User: The target is a TfoX-like protein from Rhodospirillales.

Target sequence: MSTPLGSLKNIGPATIRQLQEVGIADADALRSLGAVATYRRLKHAFPDQVTLTMAYALEGALLDCHWNRLPPERREYIRSTLRGA

Starting antibody Fv: VH: QVQLVQSGAEVKKPGSSVKVSCRASGGTFSIEGFSWVRQAPGQGLEWMGGIFDFLGEVHYAQKFQGRVTITADASTSTAYMELSSLRSEDTAVYYCARITFEFDDDSDELYSVITYWGQGTLVTVSS VL: AIRMTQSPSSVSASVGDRVTITCRASQSVGGALAWYQQKPGKAPKLLIYSASKKQSGVPSRFSGSGSGTDFTLTISSLQPEDFATYYCQQNDIADGTFGPGTKVDIK

This is the structural model for those sequences.
Amino acid sequence: MSTPLGSLKNIGPATIRQLQEVGIADADALRSLGAVATYRRLKHAFPDQVTLTMAYALEGALLDCHWNRLPPERREYIRSTLRGA
Amino acid sequence: QVQLVQSGAEVKKPGSSVKVSCRASGGTFSIEGFSWVRQAPGQGLEWMGGIFDFLGEVHYAQKFQGRVTITADASTSTAYMELSSLRSEDTAVYYCARITFEFDDDSDELYSVITYWGQGTLVTVSS
Amino acid sequence: AIRMTQSPSSVSASVGDRVTITCRASQSVGGALAWYQQKPGKAPKLLIYSASKKQSGVPSRFSGSGSGTDFTLTISSLQPEDFATYYCQQNDIADGTFGPGTKVDIK
């Protein structure tokens, strides 16, 4: 059985709807795609609703870590990777 | 430009409830969130709580815990605040406000800031 | 919940004066402090966030400083349009308590 998105930290009802719309239905799918690639799908589909905070939220969800308590190296990884887009 | 448009003024009797809506337009119902702040006549600003629907978080000021319910519907870009068991001292202008997060790399701190305010909704509670 | 105080509660000043408003938190908020301006009959307007960062469009005469428990908003040369009440606020998602406000009037 797949782990529901709603069981993940940082992932509320609005994000679940957006993830499902871009083809990410559960936690295994999110983990397989990764936070940065998922953020890019969300940003492309919902450019006016998705900010850098979503990238942190997704990364934290995968790390079982509150989005505002990410390790500094993970925050820098996200920022540098998204700048290279 | 982001605009927050609130529902119209209401007159309520003591003991009833009021539900105020706040619709975001010209921008986005972002991952950040919405806060509710009220101001009684001649008084200061009073934080009531906030909702971060994308993050699955809702917070209430202790004073209003048990009487206030804050919800959001991202599909309509609308936030709601419902206050129950109204009393005359609940007469106030109720503001919705958009919160953004500021991340300070130097201090490793996260700050929530009210960047946009709705026009306010006057709720009058009279016996 | 955190307690916030402001001093003075009101001030009468002339155009061109330097006005200083202080905000004190009952416990440390680090740099998580915002300042708002509110004119009669209007919604508040963000001036300063993160203690010292000016919001876009805010005149250069406004500045903020401080950290921990003590914070200051300074208007370096008061203008006629600066008549308003100024509020500080903790920038915290779980407790966004406001200070009681400082009213600035023309003398």

All structures and binding effects here are computed predictions, not measurements.

Numbering each chain sequentially, with H: for heavy, L: for light and no prefix for the target, what does H:L55F do?

Reply: The candidate ranks about level with the parent, which stays. In CDR-H2, leucine rests against W67, and phenylalanine also reaches T53 and A57. The larger group fits, but its extra contacts bring no predicted benefit.

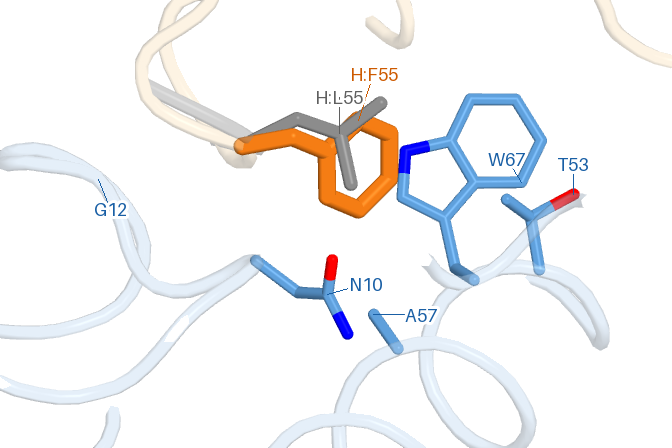
H:L55F near T53, A57 and W67, with the old side chain gray, the new one orange and target residues blue. Only one of the repeated predictions is pictured each time, with dashes for its possible hydrogen bonds; some don't hold up in repeat predictions, and the text doesn't count them.

User: What about H:E109R?

Reply: Predicted affinity rises, and this becomes the parent. The CDR-H3 glutamate has no stable contact, and arginine only grazes N68. The gain may be indirect: H:L110 adds a backbone hydrogen bond to N68, L:I93 meets W67, and H:F54 trades A14 for T53.

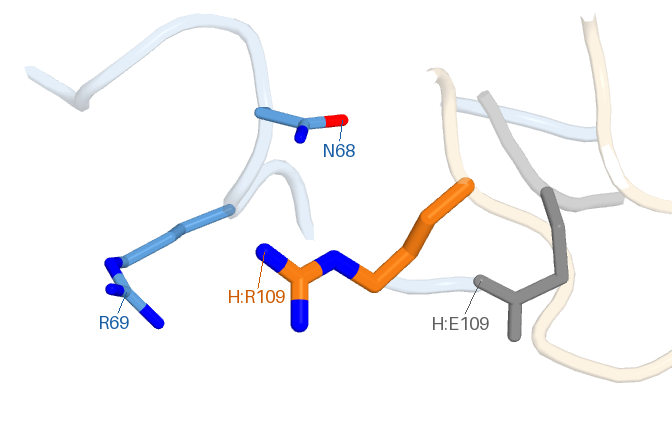
H:E109R near N68 and R69, with the old binder overlaid on the new pose.

User: And H:F54M?

Reply: Predicted affinity is essentially unchanged, so the parent stays. Methionine keeps this CDR-H2 position's backbone hydrogen bonds to G12 and T15 and its contact with T53, and adds the target's M54. A flexible hydrophobic chain seems an adequate substitute in this parent.

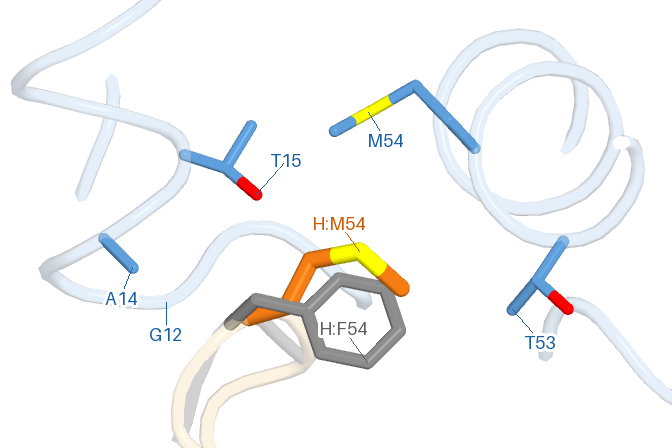
H:F54M beside target residues G12, T15, T53 and M54.

User: How does H:E57W fare?

Reply: It ranks far lower. The CDR-H2 glutamate hydrogen-bonds to H66 and W67, whereas with tryptophan the binder has no reliable placement. A bulky ring probably cannot stand in for the carboxylate.

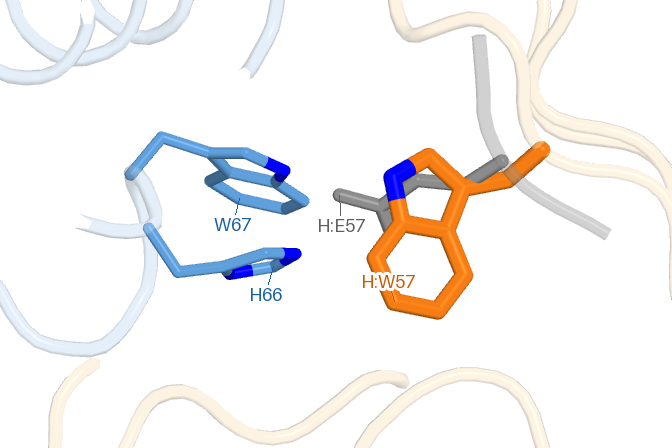
H:E57W near H66 and W67.

User: What happens with H:E57M?

Reply: Predicted affinity falls sharply, and again no dependable pose emerges. Methionine is close to glutamate in size but a poor hydrogen-bond acceptor, which suggests that the polar contacts with H66 and W67 matter.

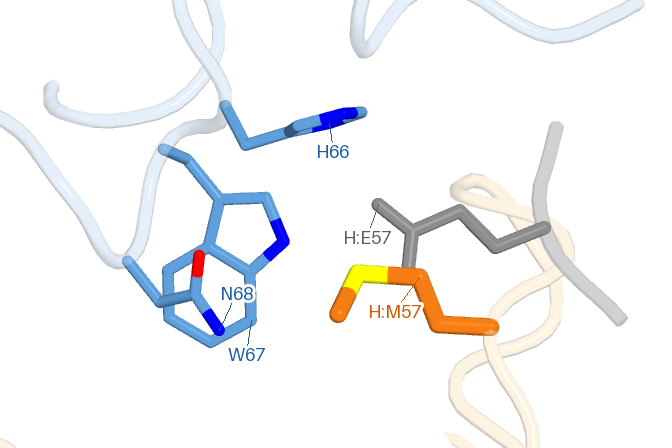
H:E57M near H66, W67 and N68.

User: And H:D53Q?

Reply: This is a much poorer predicted binder. The CDR-H2 aspartate lies against P13, and the longer, neutral glutamine leaves the pose uncertain. That modest contact hardly explains so large a loss.

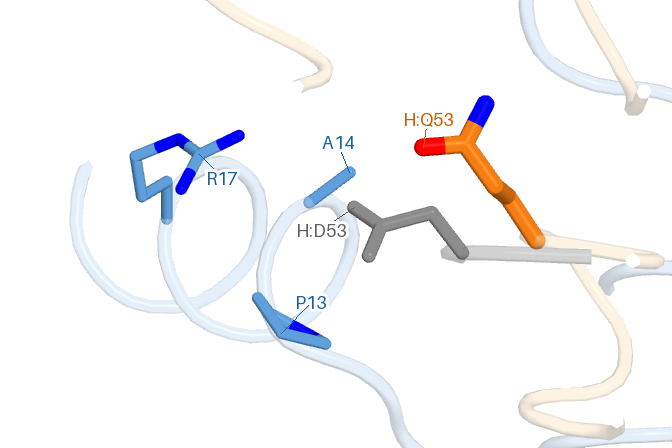
H:D53Q near P13, A14 and R17, with the variant overlaid on the parent's pose.

User: What does H:T28V/H:L110D do?

Reply: The candidate ranks far lower. In the parent, H:T28 in CDR-H1 brushes D48, while H:L110 in CDR-H3 nestles against T53, Y56 and W67, its backbone bonded to N68. The candidate has no trustworthy pose. Putting a charge against aromatic surface is a plausible cause, though neither replacement is tested alone.

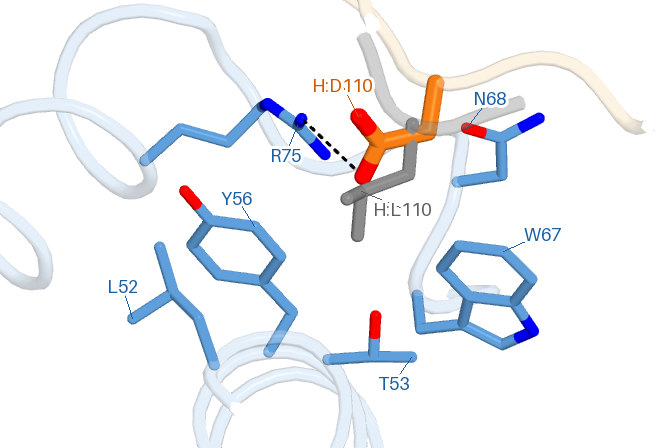
H:L110D near T53, Y56, W67 and N68.

User: What does H:S30N/H:L110V do?

Reply: Predicted affinity is higher, and both replacements carry forward. In CDR-H1, asparagine lightly touches D48, where serine had no lasting contact. Valine sits against W67 and N68, giving up T53, Y56 and the backbone bond.

Meanwhile H:F103 gains Y56 and W67, and H:E32 hydrogen-bonds to T53, although H:F103 and H:D108 lose R79. The smaller valine may make room for the phenylalanine ring, but the credit belongs to the pair.

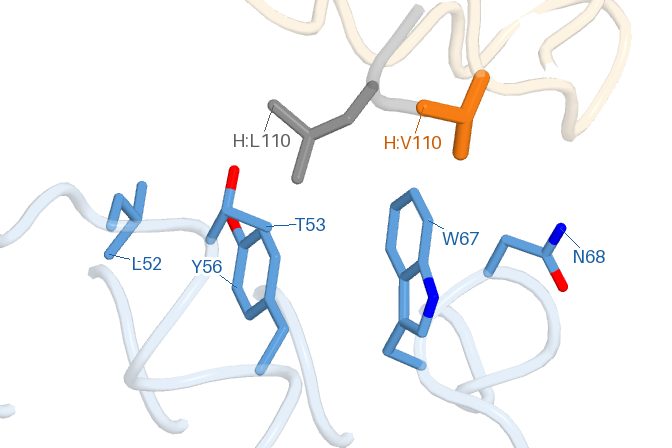
H:L110V near T53, Y56, W67 and N68.

User: How about H:G27R/H:F103I?

Reply: It ranks lower. Arginine gives CDR-H1 a salt bridge to D48, where glycine made no steady contact. In CDR-H3, however, phenylalanine's packing against Y56, W67 and R75 gives way to isoleucine's glancing contacts with L52, Y56 and R79. The bond from H:E32 to T53 and the bridge from H:D105 to R75 also go. These losses may outweigh the new bridge.

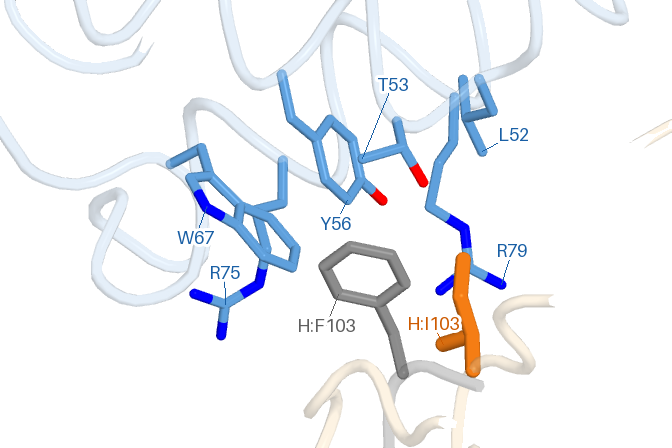
H:F103I among L52, Y56, W67, R75 and R79.

User: And H:F103L/L:I93Y?

Reply: Predicted affinity falls. Leucine keeps Y56 but loses W67 and R75, and H:D105 again loses its bridge to R75. In CDR-L3, tyrosine contacts W67 just as isoleucine does. Both pairs hint that H:103 needs a broad aromatic face, though neither isolates it.

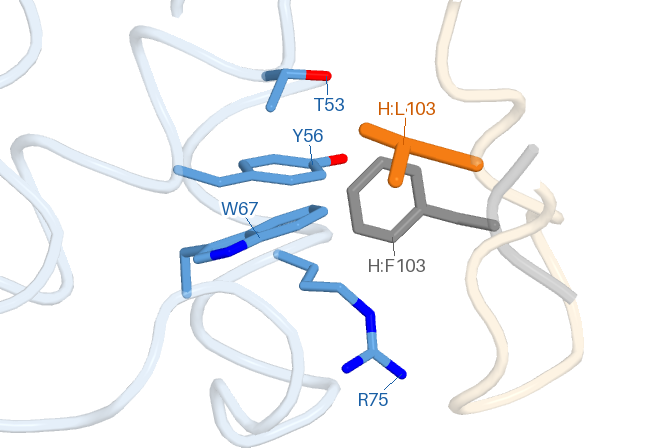
H:F103L near Y56, W67 and R75.

User: What comes of H:F54L/H:L55V?

Reply: The result is a poorer predicted binder. Leucine at H:54 keeps the backbone bond to T15 and meets the target's M54, but loses A14, Q18 and the backbone bond to G12. Valine retains W67 and adds N10. Looser anchoring of CDR-H2 may be responsible, with each replacement's share unknown.

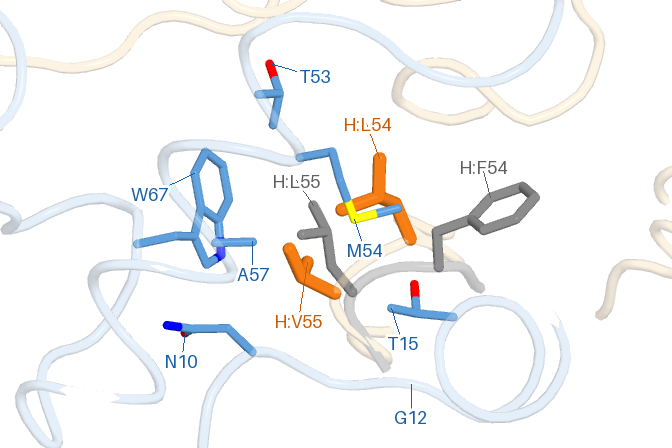
H:F54L/H:L55V near target residues N10, G12, T15, M54 and W67.

User: What about H:I31N?

Reply: This candidate ranks higher and becomes the parent. Isoleucine in CDR-H1 only skims D48, Q49 and T51. Asparagine hydrogen-bonds to the backbone of Q49 and T51, adds a main-chain bond with Q49, and rests against V50 and the target's M54. H:N30 and H:F54 also gain contact with Q49. A small amide appears well suited to the exposed backbone of this target loop.

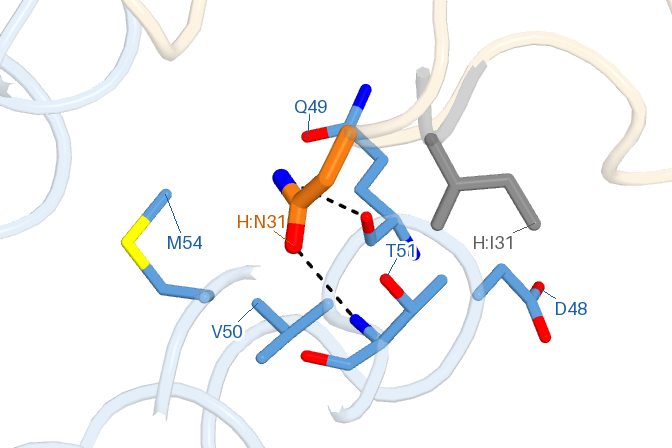
H:I31N beside target residues Q49, V50, T51 and M54.

User: And H:E57D?

Reply: Predicted affinity is far lower. Aspartate keeps the hydrogen bond to W67, yet H:E32 loses its hold on T51. Perhaps the shorter chain shifts the binder to preserve that bond. Together with the tryptophan and methionine results, this suggests that both reach and polarity matter here.

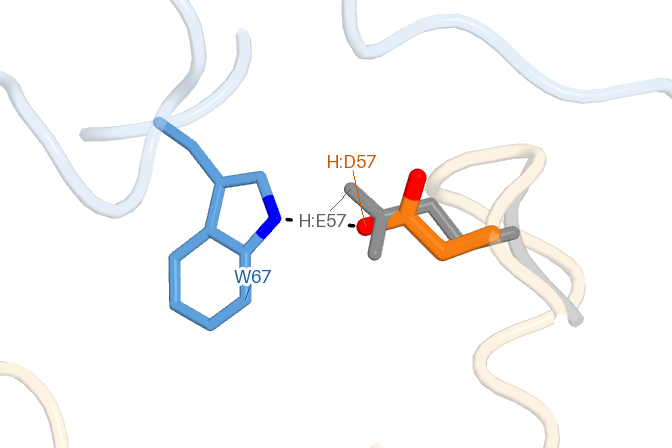
H:E57D beside W67.

User: How does H:N31Y/H:L55I do?

Reply: Predicted affinity drops steeply. Tyrosine only grazes Q49 and T51, without asparagine's hydrogen bonds, and H:N30 loses Q49. Isoleucine keeps W67 but exchanges T53 for N10. The missing bonds are a likely cause, although the isoleucine may contribute.

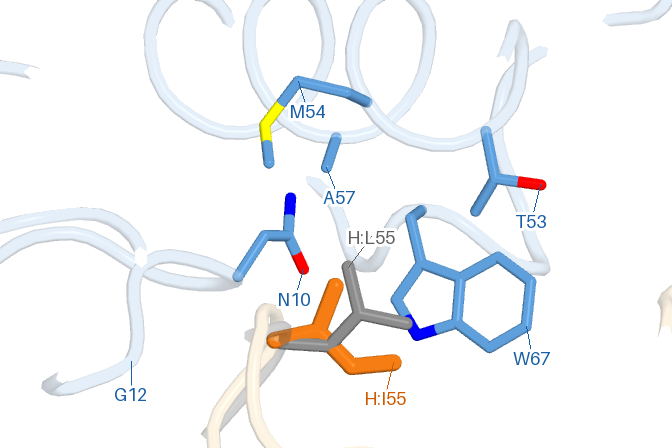
H:L55I near N10, T53 and W67.

User: What about H:F54H/H:D105G?

Reply: It ranks far lower, with no credible pose. In the parent, H:F54 lies against A14, T15, Q18 and Q49, while H:D105 in CDR-H3 touches P72 and forms salt bridges with R75 and R79, despite nearby E76. Histidine is more polar, and glycine removes the charge and adds flexibility, so either could be responsible.

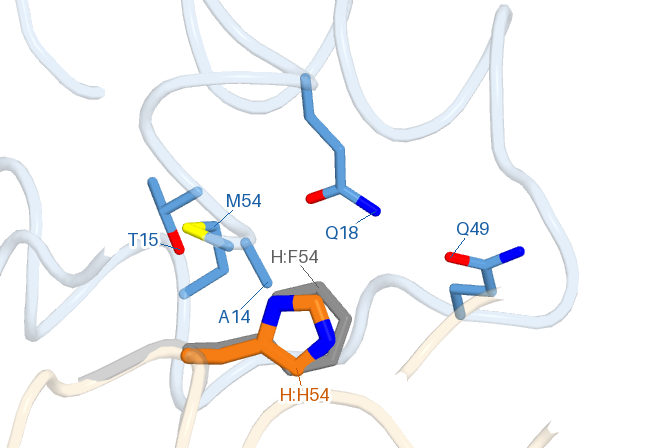
H:F54H near A14, T15, Q18 and Q49.

User: What does H:F54M do in the current parent?

Reply: This time predicted affinity is lower. Methionine keeps the backbone bonds, A14 and T15, and meets the target's M54, but loses Q18 and Q49. H:N30 also loses Q49 and T51, and H:N31 its bond to T51. The ring may now support CDR-H1 contacts that were absent when this replacement was neutral.

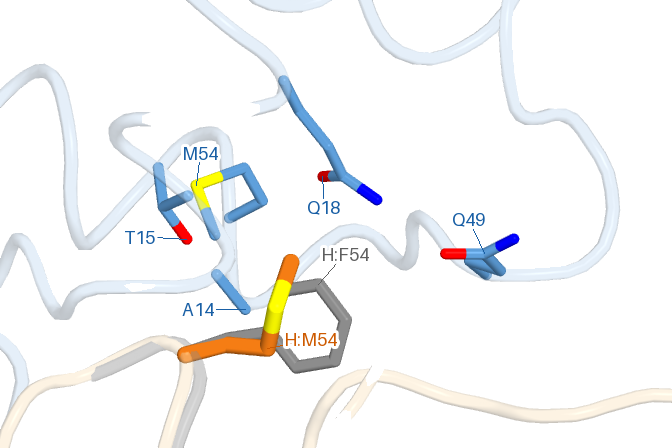
H:F54M near target residues A14, T15, Q18, Q49 and M54.

User: And H:F103D?

Reply: The candidate is a far poorer predicted binder. Aspartate hydrogen-bonds to Y56 and forms salt bridges with R75 and R79, but gives up the ring's packing against T53 and W67. The bonds from H:E32 to T51 and H:E57 to W67 vanish, and H:R109 approaches the like-charged R69. Charge pairing apparently cannot replace aromatic packing here.

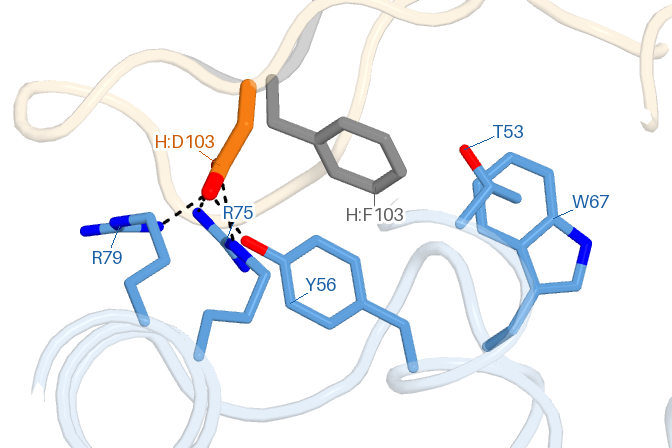
H:F103D among T53, Y56, W67, R75 and R79.

User: What about H:D53S?

Reply: It ranks far lower. Aspartate only brushes G12, P13 and A14, serine makes no stable contact, and H:F54 loses Q49. Since glutamine also fares badly, aspartate may help shape CDR-H2, but the contacts leave this unexplained.

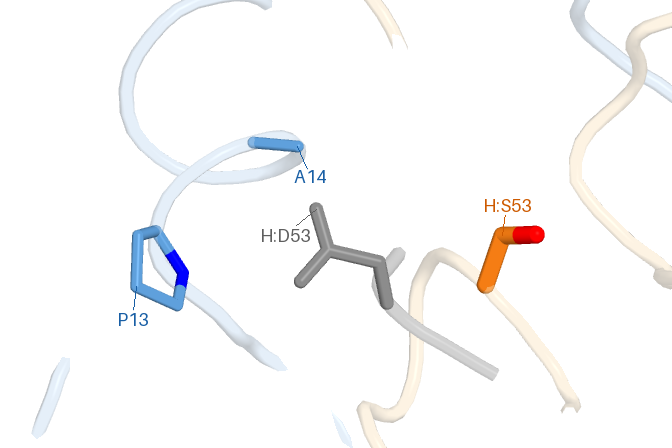
H:D53S near P13 and A14.

User: Which design is best overall, and what does this target want?

Reply: The best carries H:S30N/H:I31N/H:E109R/H:L110V. Its predicted affinity is far higher than the starting design's, with moderate confidence in the modelled interface.

Final design: VH: QVQLVQSGAEVKKPGSSVKVSCRASGGTFNNEGFSWVRQAPGQGLEWMGGIFDFLGEVHYAQKFQGRVTITADASTSTAYMELSSLRSEDTAVYYCARITFEFDDDSDRVYSVITYWGQGTLVTVSS VL: AIRMTQSPSSVSASVGDRVTITCRASQSVGGALAWYQQKPGKAPKLLIYSASKKQSGVPSRFSGSGSGTDFTLTISSLQPEDFATYYCQQNDIADGTFGPGTKVDIK

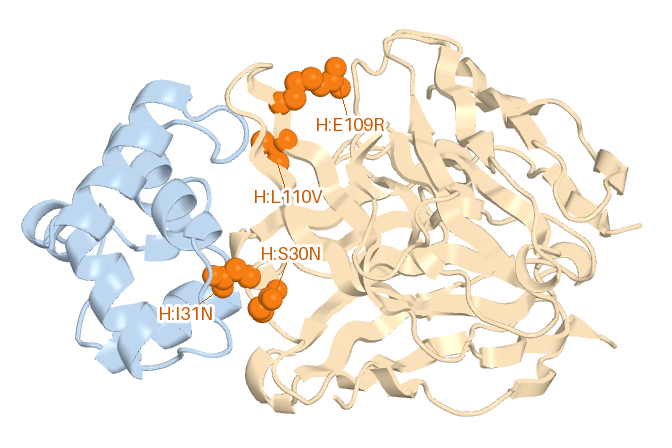
The whole final complex, with the target pale blue, the binder pale orange and side chains that differ from the start as orange spheres.

The predictions favor a hydrophobic cluster around W67, formed by H:F52, H:L55, H:F101, H:F103, H:V110 and L:I93, with an aromatic ring at H:103 also covering T53 and Y56. Around it, they favor a small amide at H:31 for the backbone of Q49 and T51, and phenylalanine at H:54 beside A14, Q18 and Q49. Glutamate at H:57 bonds to W67, H:E32 bonds to T51 and T53, and the acidic H:D105 and H:D108 meet the basic patch at R75 and R79. Aspartate is preferred at H:53 and arginine over glutamate at H:109, though neither makes much direct contact.

They disfavor shortening H:E57 or making it hydrophobic, replacing H:D53, and trading the H:103 ring for charge. On the less certain evidence of paired replacements, also avoid bulk at H:31, charge at H:110 and aliphatic side chains at H:103.